# Designing a minibinder against an OmpA family protein

The target is an OmpA family protein from Streptomycetaceae, possibly a single domain of it.

Target sequence: MDPNDPDLKMPDGGTLGPSKVLDIVQVVEDLGGEERREDSNADIKFALQAEVLFGKDSAKLSSAANARIAAIAEEIKKQNATKVRVFGFTDNLGSSAHGDVLSKQRADAVHGVLSKELGPTVTYEIRGYGEQYPIASNSNEEGRKKNRRVEVSFPRGEGS

Starting binder sequence: MKKRFYKLPLGEGNYIEIDRSADLDDKPTSVKAEFYDVKKKKFIEFTILVIMENGKLIVLGATPEEFLSDLPIELDFDD

Predicted structure:
């Protein structure tokens, strides 16, 4: 596509050419953002919106959540991963202290399902980060929905 | 339906997102992107001029111009 932005500028006196090799993460996301998968060279990360996993302001898993978490467990098995990270996040509404607690409780709940599916040979890092690392704008509800999430990440297997 | 995009981590939690639906090749192409600035905790939309060459993404420029100084992306004066 041709540039249509008249404000696009190049530094004067520069020569076009390679300046930097950038790592690329491939992302596949449901249109509503309910589930997002990110594949880097080293890791696979799933992000599930809190509304898909839990009730409002709750860390109690919904019945639909178990199937999504089980599917993630199957991918962990496929990759032969033995280290899994489970991180919870909130939007920026409410108190920071409440978000820290809720995000940890949510990560713990997801870990509970994963550990039943994967057994004792997998080790976990489980954290609640509250509002600290948004992935979308907190200025509108659509972005806040994306920020209210649990992320599950693990190393890629070389043979997959 | 699903959407697909590239995420370009820039270090320290900063990153850029680019819609993968655009065909990128060795011709300079302007694309819309979103930058997450970890320090400001804000998403910023901007335009970048890019080439995809040998599986690498090369950033040639950005708009607004002041955005180049806020990013760790530099134009390389080597060939």
């Amino acid at each position: 596509m041709d540039p249509n932005d008249p404000d696009l500028k190049m530094p004067d006196g520069g020569t076009l050419g390679p300046s930097k090799v950038l790592d690329i993460v491939q992302v596949v996301e449901d249109l509503g953002g309910e589930e997002r998968r990110e594949d880097s060279n080293a890791d696979i990360k799933f992000a599930l919106q809190a509304e898909v996993l839990f009730g409002k302001d709750s860390a109690k898993l919904s019945s639909a959540a178990n199937a999504r978490i089980a599917a993630i467990a199957e991918e962990i098995k496929k990759q032969n991963a033995t280290k899994v990270r489970v991180f919870g996040f909130t939007d920026n509404l409410g108190s920071s202290a409440h978000g820290d607690v809720l995000s940890k409780q949510r990560a713990d709940a997801v870990h509970g399902v994963l550990s039943k599916e994967l057994g004792p040979t997998v080790t976990y890092e489980i954290r609640g980060y509250g509002e600290q690392y948004p992935i979308a704008s907190n200025s509108n509800e659509e972005g806040r929905k994306k920020n209210r999430r649990v992320e599950v990440s693990f190393p890629r297997g070389e043979g997959s | 339906m699903k959407k697909r995009f590239y995420k370009l981590p820039l270090g320290e939690g900063n990153y850029i997102e680019i819609d993968r639906s655009a065909d990128l090749d060795d011709k300079p192409t302007s694309v819309k992107a979103e930058f997450y600035d970890v320090k400001k905790k804000k998403f910023i939309e901007f335009t970048i001029l890019v080439i995809m060459e040998n599986g690498k993404l090369i950033v040639l420029g950005a708009t607004p111009e002041e955005f180049l100084s806020d990013l760790p992306i530099e134009l390389d004066f080597d060939d």

All structures and outcomes below are computed predictions, and none has been checked by experiment.

## 1. F5L + K42D

Binder F5, in the first strand, forms a backbone hydrogen bond with target V27 and rests against target V27 and R36. Binder K42, in the fourth strand, has no stable contact.

Predicted binding goes up, and both replacements are kept. L5 retains the V27 contacts but leaves R36, while D42 hydrogen-bonds to target S137. The added bond may help, though its effect is not isolated.

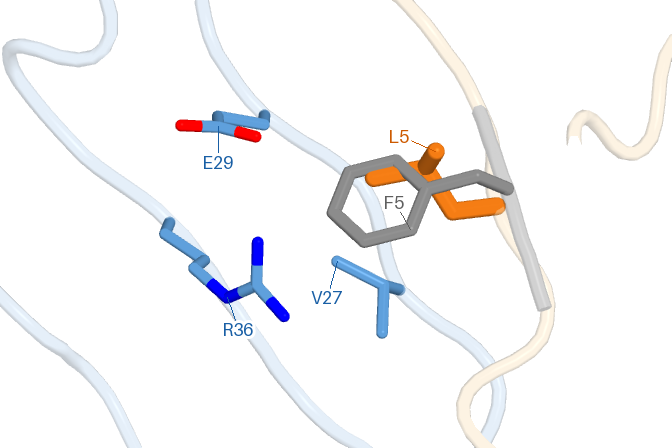
F5L beside target V27, E29 and R36, with the old side chain gray, the new one orange and target residues blue. Throughout, dashed lines are the polar contacts of just the one model drawn; some don't hold up in repeat predictions, and the text doesn't count them.

## 2. K2A + Y15K

Binder K2 lies against target V28 and E29 and forms a salt bridge with target D30. Binder Y15, in the second strand, grazes target P134 and I135.

With both in place, the binder is predicted to underperform the best design so far. Alanine cannot make the salt bridge, K15 only brushes I135, and the pose shifts, costing binder M1 its backbone bond to target L31. Removing a positive charge beside acidic residues is a plausible cause.

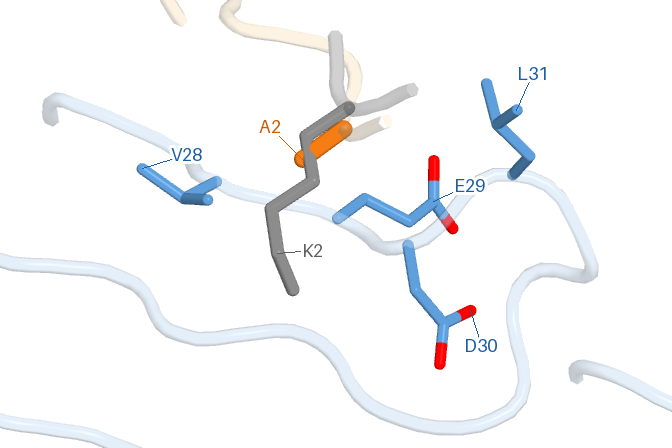
K2A beside target V28, E29, D30 and L31.

## 3. L8I + L71D

Binder L8, in the first strand, contacts target L22 and I24. Binder L71, in a loop, has no steady partner.

Predicted affinity stays about the same, and neither replacement is kept. I8 touches only L22, and D71 finds no partner, suggesting that position 8 need not reach I24.

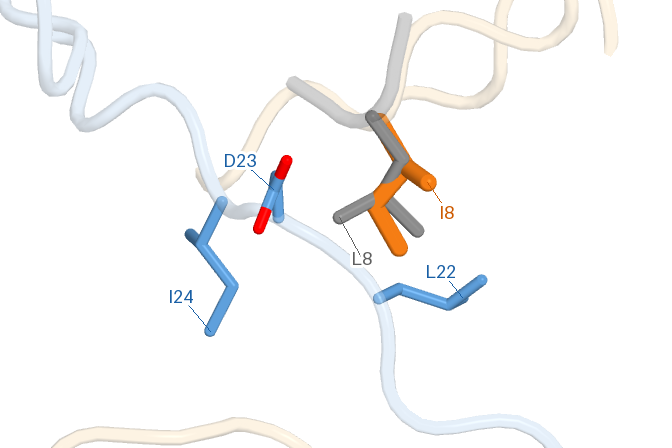
L8I beside target L22, D23 and I24.

## 4. K3G + L49R

Binder K3 pairs its backbone with target E29 and leans on that residue, close to the like charge of target K146. Binder L49, in the fourth strand, contacts target L8 and M10.

The modelled interface binds far worse, and no reliable pose emerges. Glycine may loosen the paired strand, while arginine brings charge to a hydrophobic contact; either could be responsible.

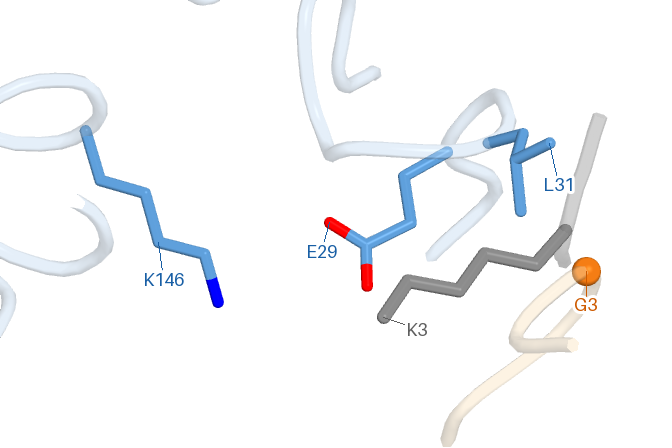
K3G beside target E29, L31 and K146.

## 5. K3R + L8A

Binder K3 is backbone-paired with target E29, and binder L8 touches target L22 and I24.

The prediction makes this candidate a winner, and both replacements are carried forward. R3 keeps the pairing, forms a salt bridge with E29 and reaches target L31. A8 still touches L22, while binder D42 loses its bond to target S137. Arginine's long, charged side chain may supply the gain, with alanine sufficient at position 8.

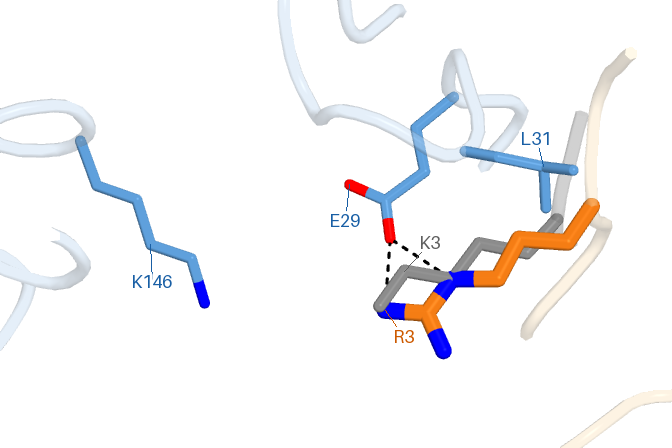
K3R beside target E29, L31 and K146.

## 6. L10M + Y36R + L57V + V59W

Binder L10, L57 and V59 all contact target L22, and the last two, in the fifth strand, form backbone bonds with target L22 and K20 respectively. Binder Y36 skims target I135 and A136.

Computed affinity falls far below that of the best design so far, with no dependable pose. Reshaping the side chains around L22, especially with bulky tryptophan, may disrupt strand pairing, but the causes cannot be separated.

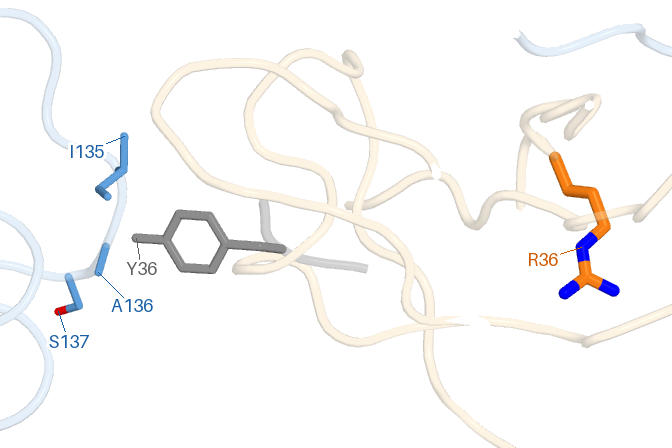
Y36R laid onto the earlier design's pose, beside target I135, A136 and S137.

## 7. A62S + D76K

Binder A62, in the fifth strand, makes a backbone bond with target T15. Binder D76, in a loop, lightly touches target S19.

Predicted binding holds roughly level, and the candidate is set aside. Neither new residue has a stable contact, so these interactions seem dispensable here.

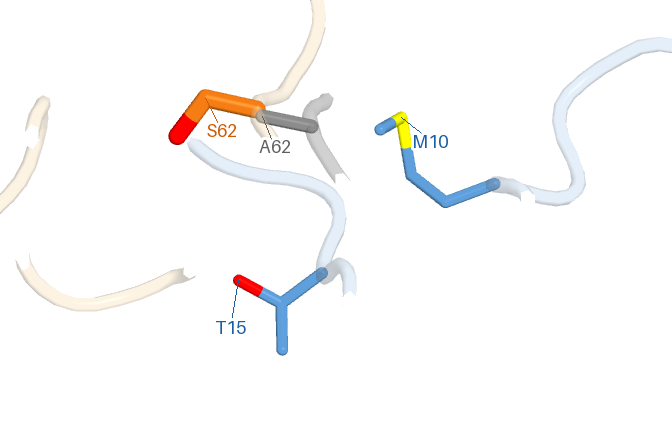
A62S beside target M10 and T15.

## 8. R3Q + Y36F

Binder R3 is backbone-paired and salt-bridged with target E29 and touches target L31. Binder Y36, in the third strand, grazes target I135 and A136.

In the model, this binder appears to match the best design so far, which stays unchanged. Q3 trades the salt bridge for a hydrogen bond, while F36 settles against target P134, I135 and A136. Better hydrophobic packing may offset the lost charge.

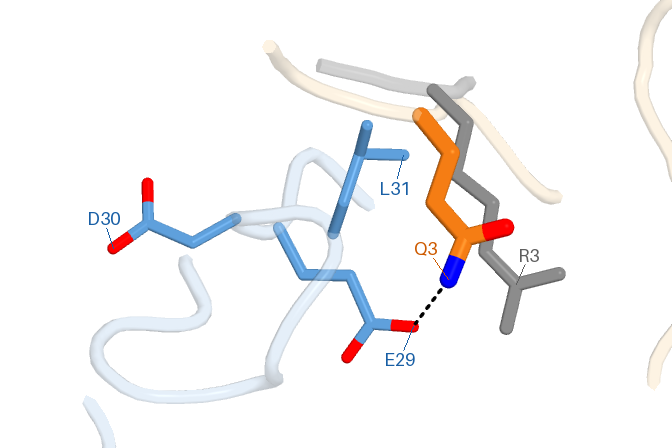
R3Q beside target E29, D30 and L31.

## 9. M1Y + R3Q

Binder M1 lies against target L31 and bonds to its backbone. Binder R3 also touches L31, besides engaging target E29.

Predicted affinity goes down, and the candidate is dropped. Both positions keep only their backbone bonds. Since R3Q is tolerated alongside Y36F, either tyrosine fits poorly here or F36 was masking a cost of glutamine.

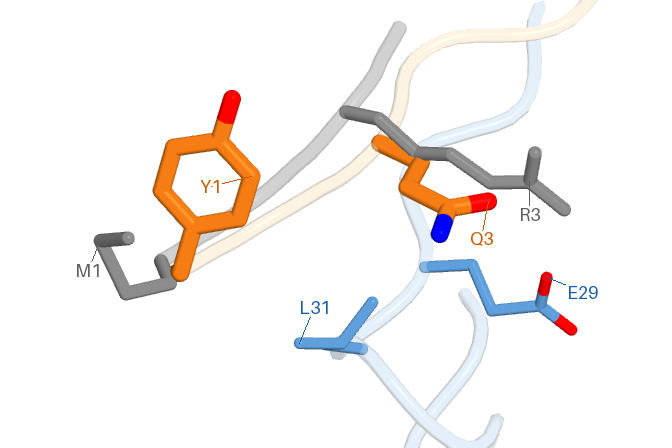
R3Q and M1Y beside target E29 and L31.

## 10. M1Q + L10V + Y15W + N54D

Binder M1 contacts target L31 through packing and a backbone bond, and binder L10 touches target L22. Binder Y15 brushes target I135, while loop residue N54 has no steady partner.

The interface is predicted to bind better, and all four replacements are kept. Q1 still touches L31 without the backbone bond, V10 retains L22, and D54 remains unengaged. W15 sits firmly against I135, and binder L68 and L71 gain contacts with target T15 and K20 respectively. Tryptophan's broad ring plausibly suits isoleucine, though no replacement can take sole credit.

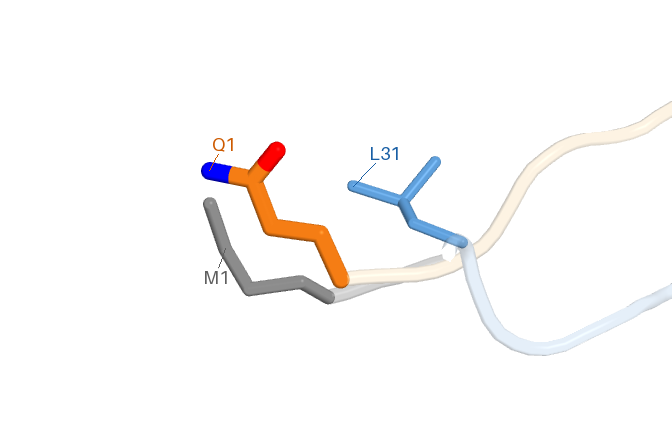
M1Q beside target L31.

## 11. R3Y + I58L + V59Y + E65H

Binder R3 has its backbone bond and salt bridge with target E29. Binder I58 skims target S19, K20 and V21, and binder V59 pairs with the K20 backbone. Binder E65, in the helix, touches and hydrogen-bonds to target T15.

The prediction marks this as a heavy loss, with no trustworthy pose. Changes to both pairing strands, including another large aromatic at position 59, may be too much to accommodate.

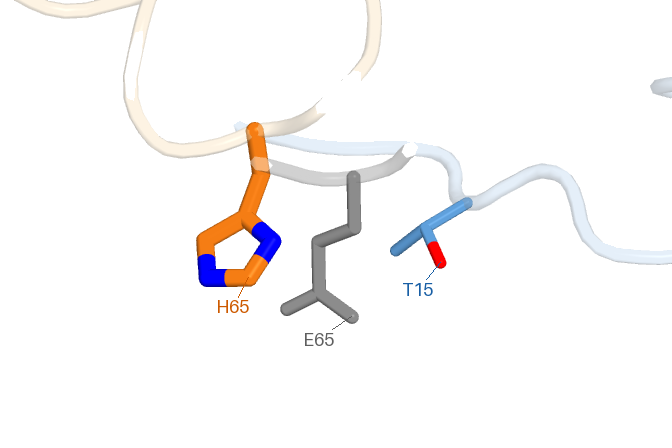
E65H laid onto the earlier design's pose, beside target T15.

## 12. I58V + D78I

Binder I58 lightly touches target S19, K20 and V21. Binder D78, near the chain's end, has no stable contact.

In silico, affinity declines relative to the best design so far, which stands. V58 nestles against V21, I78 grazes target M1, and further packing appears elsewhere. The contacts do not explain the decline.

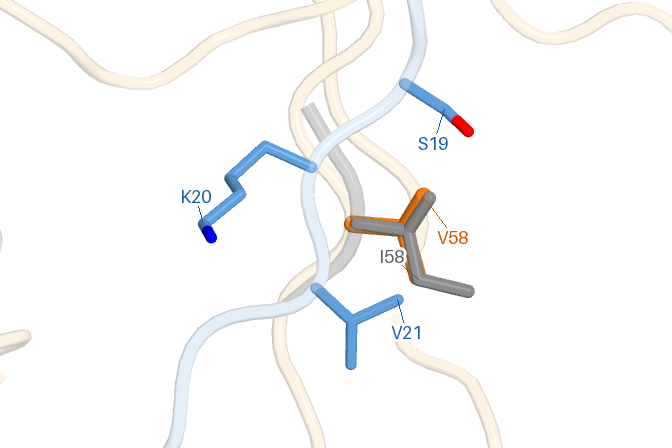
I58V beside target S19, K20 and V21.

## 13. Q1M + T47V + L60S + E74A

Binder Q1 touches target L31, and binder T47 brushes target M10 and P11. Binder L60 bonds to the backbone of target G17 and rests on target S19. Binder E74 sits near the like charge of target D23.

Predicted binding drops sharply, and the candidate is discarded. M1 regains the L31 backbone bond, but V47 and A74 have no steady contacts, and S60 loses the G17 bond. Binder E65 also loses its bond to target T15. Serine may anchor the fifth strand less well than leucine.

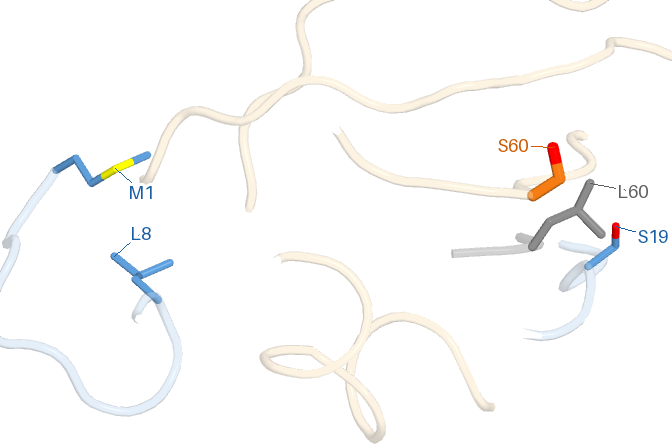
L60S beside target M1, L8 and S19.

## 14. L57I + I58V

Binder L57 lies against target L22 and pairs with its backbone. Binder I58 grazes target S19, K20 and V21.

This binder is expected to fall short of the best design so far and is not kept. I57 preserves the backbone bond but moves its packing to target I24, while V58 contacts V21. Branching close to the backbone may suit position 57 poorly, although I58V also appears in another weaker candidate.

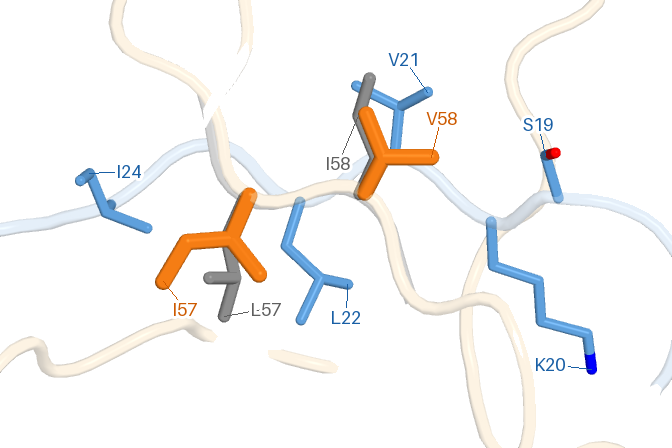
L57I and I58V beside target S19, K20, V21, L22 and I24.

## 15. R3K + P9I + A62G + T63D

Binder R3 is backbone-paired and salt-bridged with target E29, and binder P9 skims target L22, D23 and V25. Binder A62 pairs with target T15. Binder T63 rests on target G13 and G14, hydrogen-bonding to the G14 backbone.

Predicted affinity goes down, so nothing is carried forward. K3 and G62 keep their predecessors' bonds, and I9 makes only slight contact. D63 loses G13 and the G14 hydrogen bond, perhaps because it lacks threonine's hydroxyl donor.

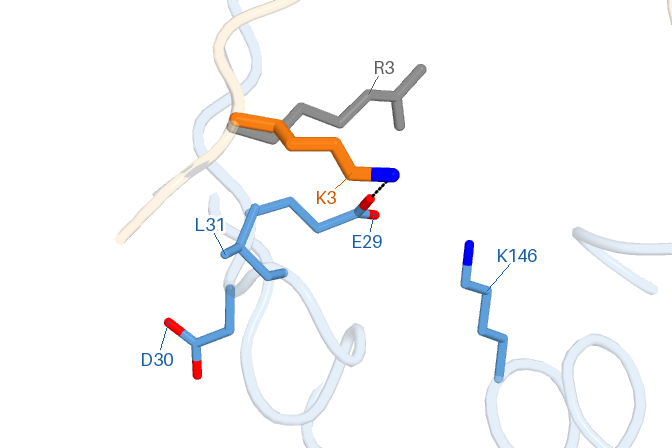
R3K beside target E29, D30, L31 and K146.

## 16. R4Y + L57I

Binder R4 brushes target V27 and V28, while binder L57 contacts and pairs with target L22.

The modelled interface binds worse, and the candidate is rejected. Y4 gains packing against V28, but I57 again turns from L22 to target I24. The repeated shift suggests that leucine fits better, although L57I is never tried alone.

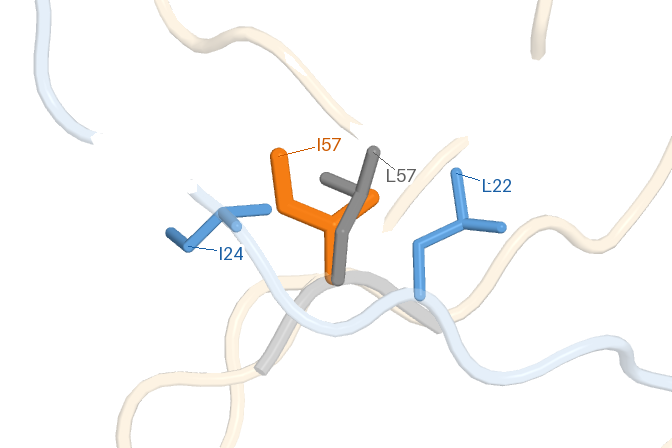
L57I beside target L22 and I24.

## 17. G61I + L71W

Binder G61 lightly touches target M10, T15, L16 and G17. Binder L71 lies against target K20 and hydrogen-bonds to it through its own backbone.

The prediction counts this pair as a loss, and it is not kept. I61 has no stable contact, and W71 merely grazes target L22. The pose shifts, breaking the backbone bonds from binder L60 and A62 to target G17 and T15. Glycine may permit a close approach that isoleucine obstructs.

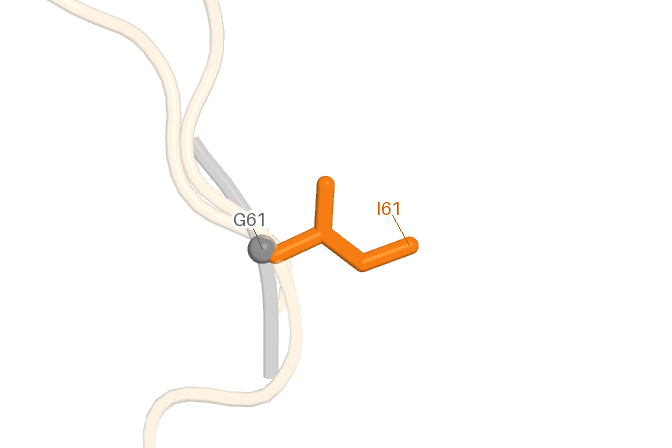
G61I, with the earlier binder laid onto the new pose and no target residue close enough to draw.

## 18. I16V + T63I

Binder I16, in the second strand, skims target L22. Binder T63 touches target G13 and G14 and hydrogen-bonds to the latter.

Computed affinity slips below that of the best design so far, which is retained. V16 loses contact, I63 moves to target M10 and P11, and binder E65 and L68 give up interactions with target T15. As with aspartate, the missing hydroxyl may matter.

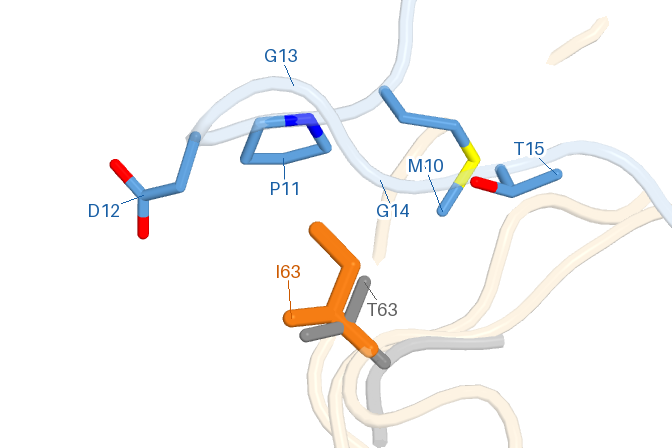
T63I beside target M10, P11, D12, G13, G14 and T15.

## 19. A8N + V59Q

Binder A8 touches target L22, and binder V59 pairs with the backbone of target K20.

Predicted binding falls steeply, and no credible pose is found. Both replacements put polar amides near hydrophobic L22. Every candidate that replaces V59 fails similarly, suggesting a need for a compact hydrophobic residue, though each carries other changes.

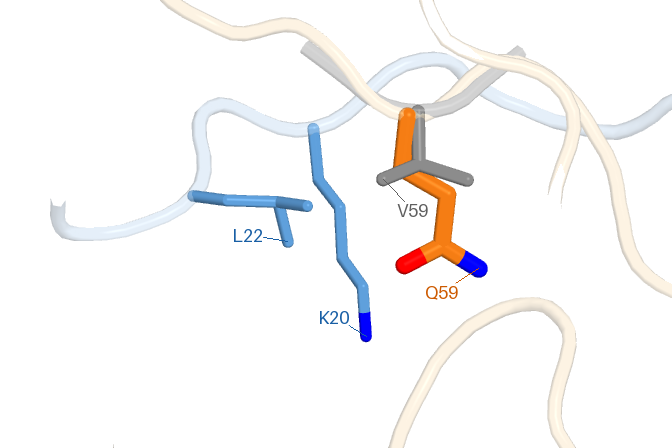
V59Q beside target K20 and L22.

## What this target wants from a binder

The overall best is candidate 10, which carries M1Q, K3R, F5L, L8A, L10V, Y15W, K42D and N54D. It is predicted to bind far better than the starting design, with a confidently modelled interface.

Final binder sequence: QKRRLYKAPVGEGNWIEIDRSADLDDKPTSVKAEFYDVKKKDFIEFTILVIMEDGKLIVLGATPEEFLSDLPIELDFDD

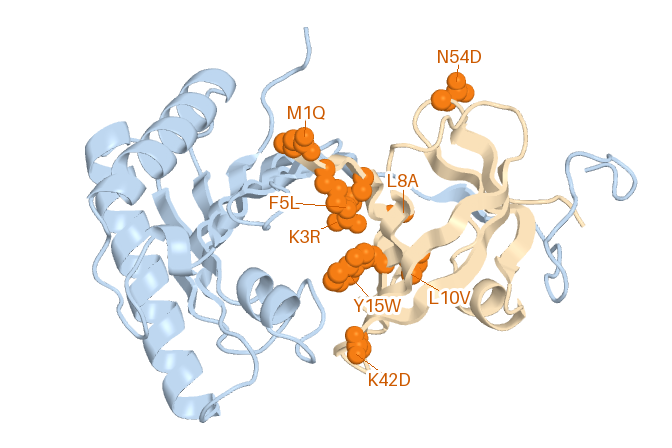
The final complex, with the target pale blue, the binder pale orange and side chains that differ from the start shown as orange spheres.

The predictions favor backbone pairing through two binder strands. Positions 3, 5 and 7 pair with target E29, V27 and V25, while positions 57, 59, 60 and 62 pair with target L22, K20, G17 and T15.

Around this framework, they favor complementary charges: binder K2, R3 and K7 meet target D30, E29 and E38, binder E17 meets target R36, and binder K56 meets target D23. Glutamine can serve at position 3, at least alongside F36. Nonpolar side chains suit the hydrophobic patches, with binder A8, V10 and L57 around target L22, binder L49 against target L8 and M10, and binder W15 against target I135. Near target G13 to G17, the preference is for binder L60, a small G61 and the hydroxyl of T63.

Because replacements always come in groups, the warnings are inferences. The predictions discourage removing the charge at binder position 2, placing glycine at 3 or arginine at 49, branching near the backbone at 57, and adding bulk at 61. Above all, they disfavor large or polar replacements for binder V59.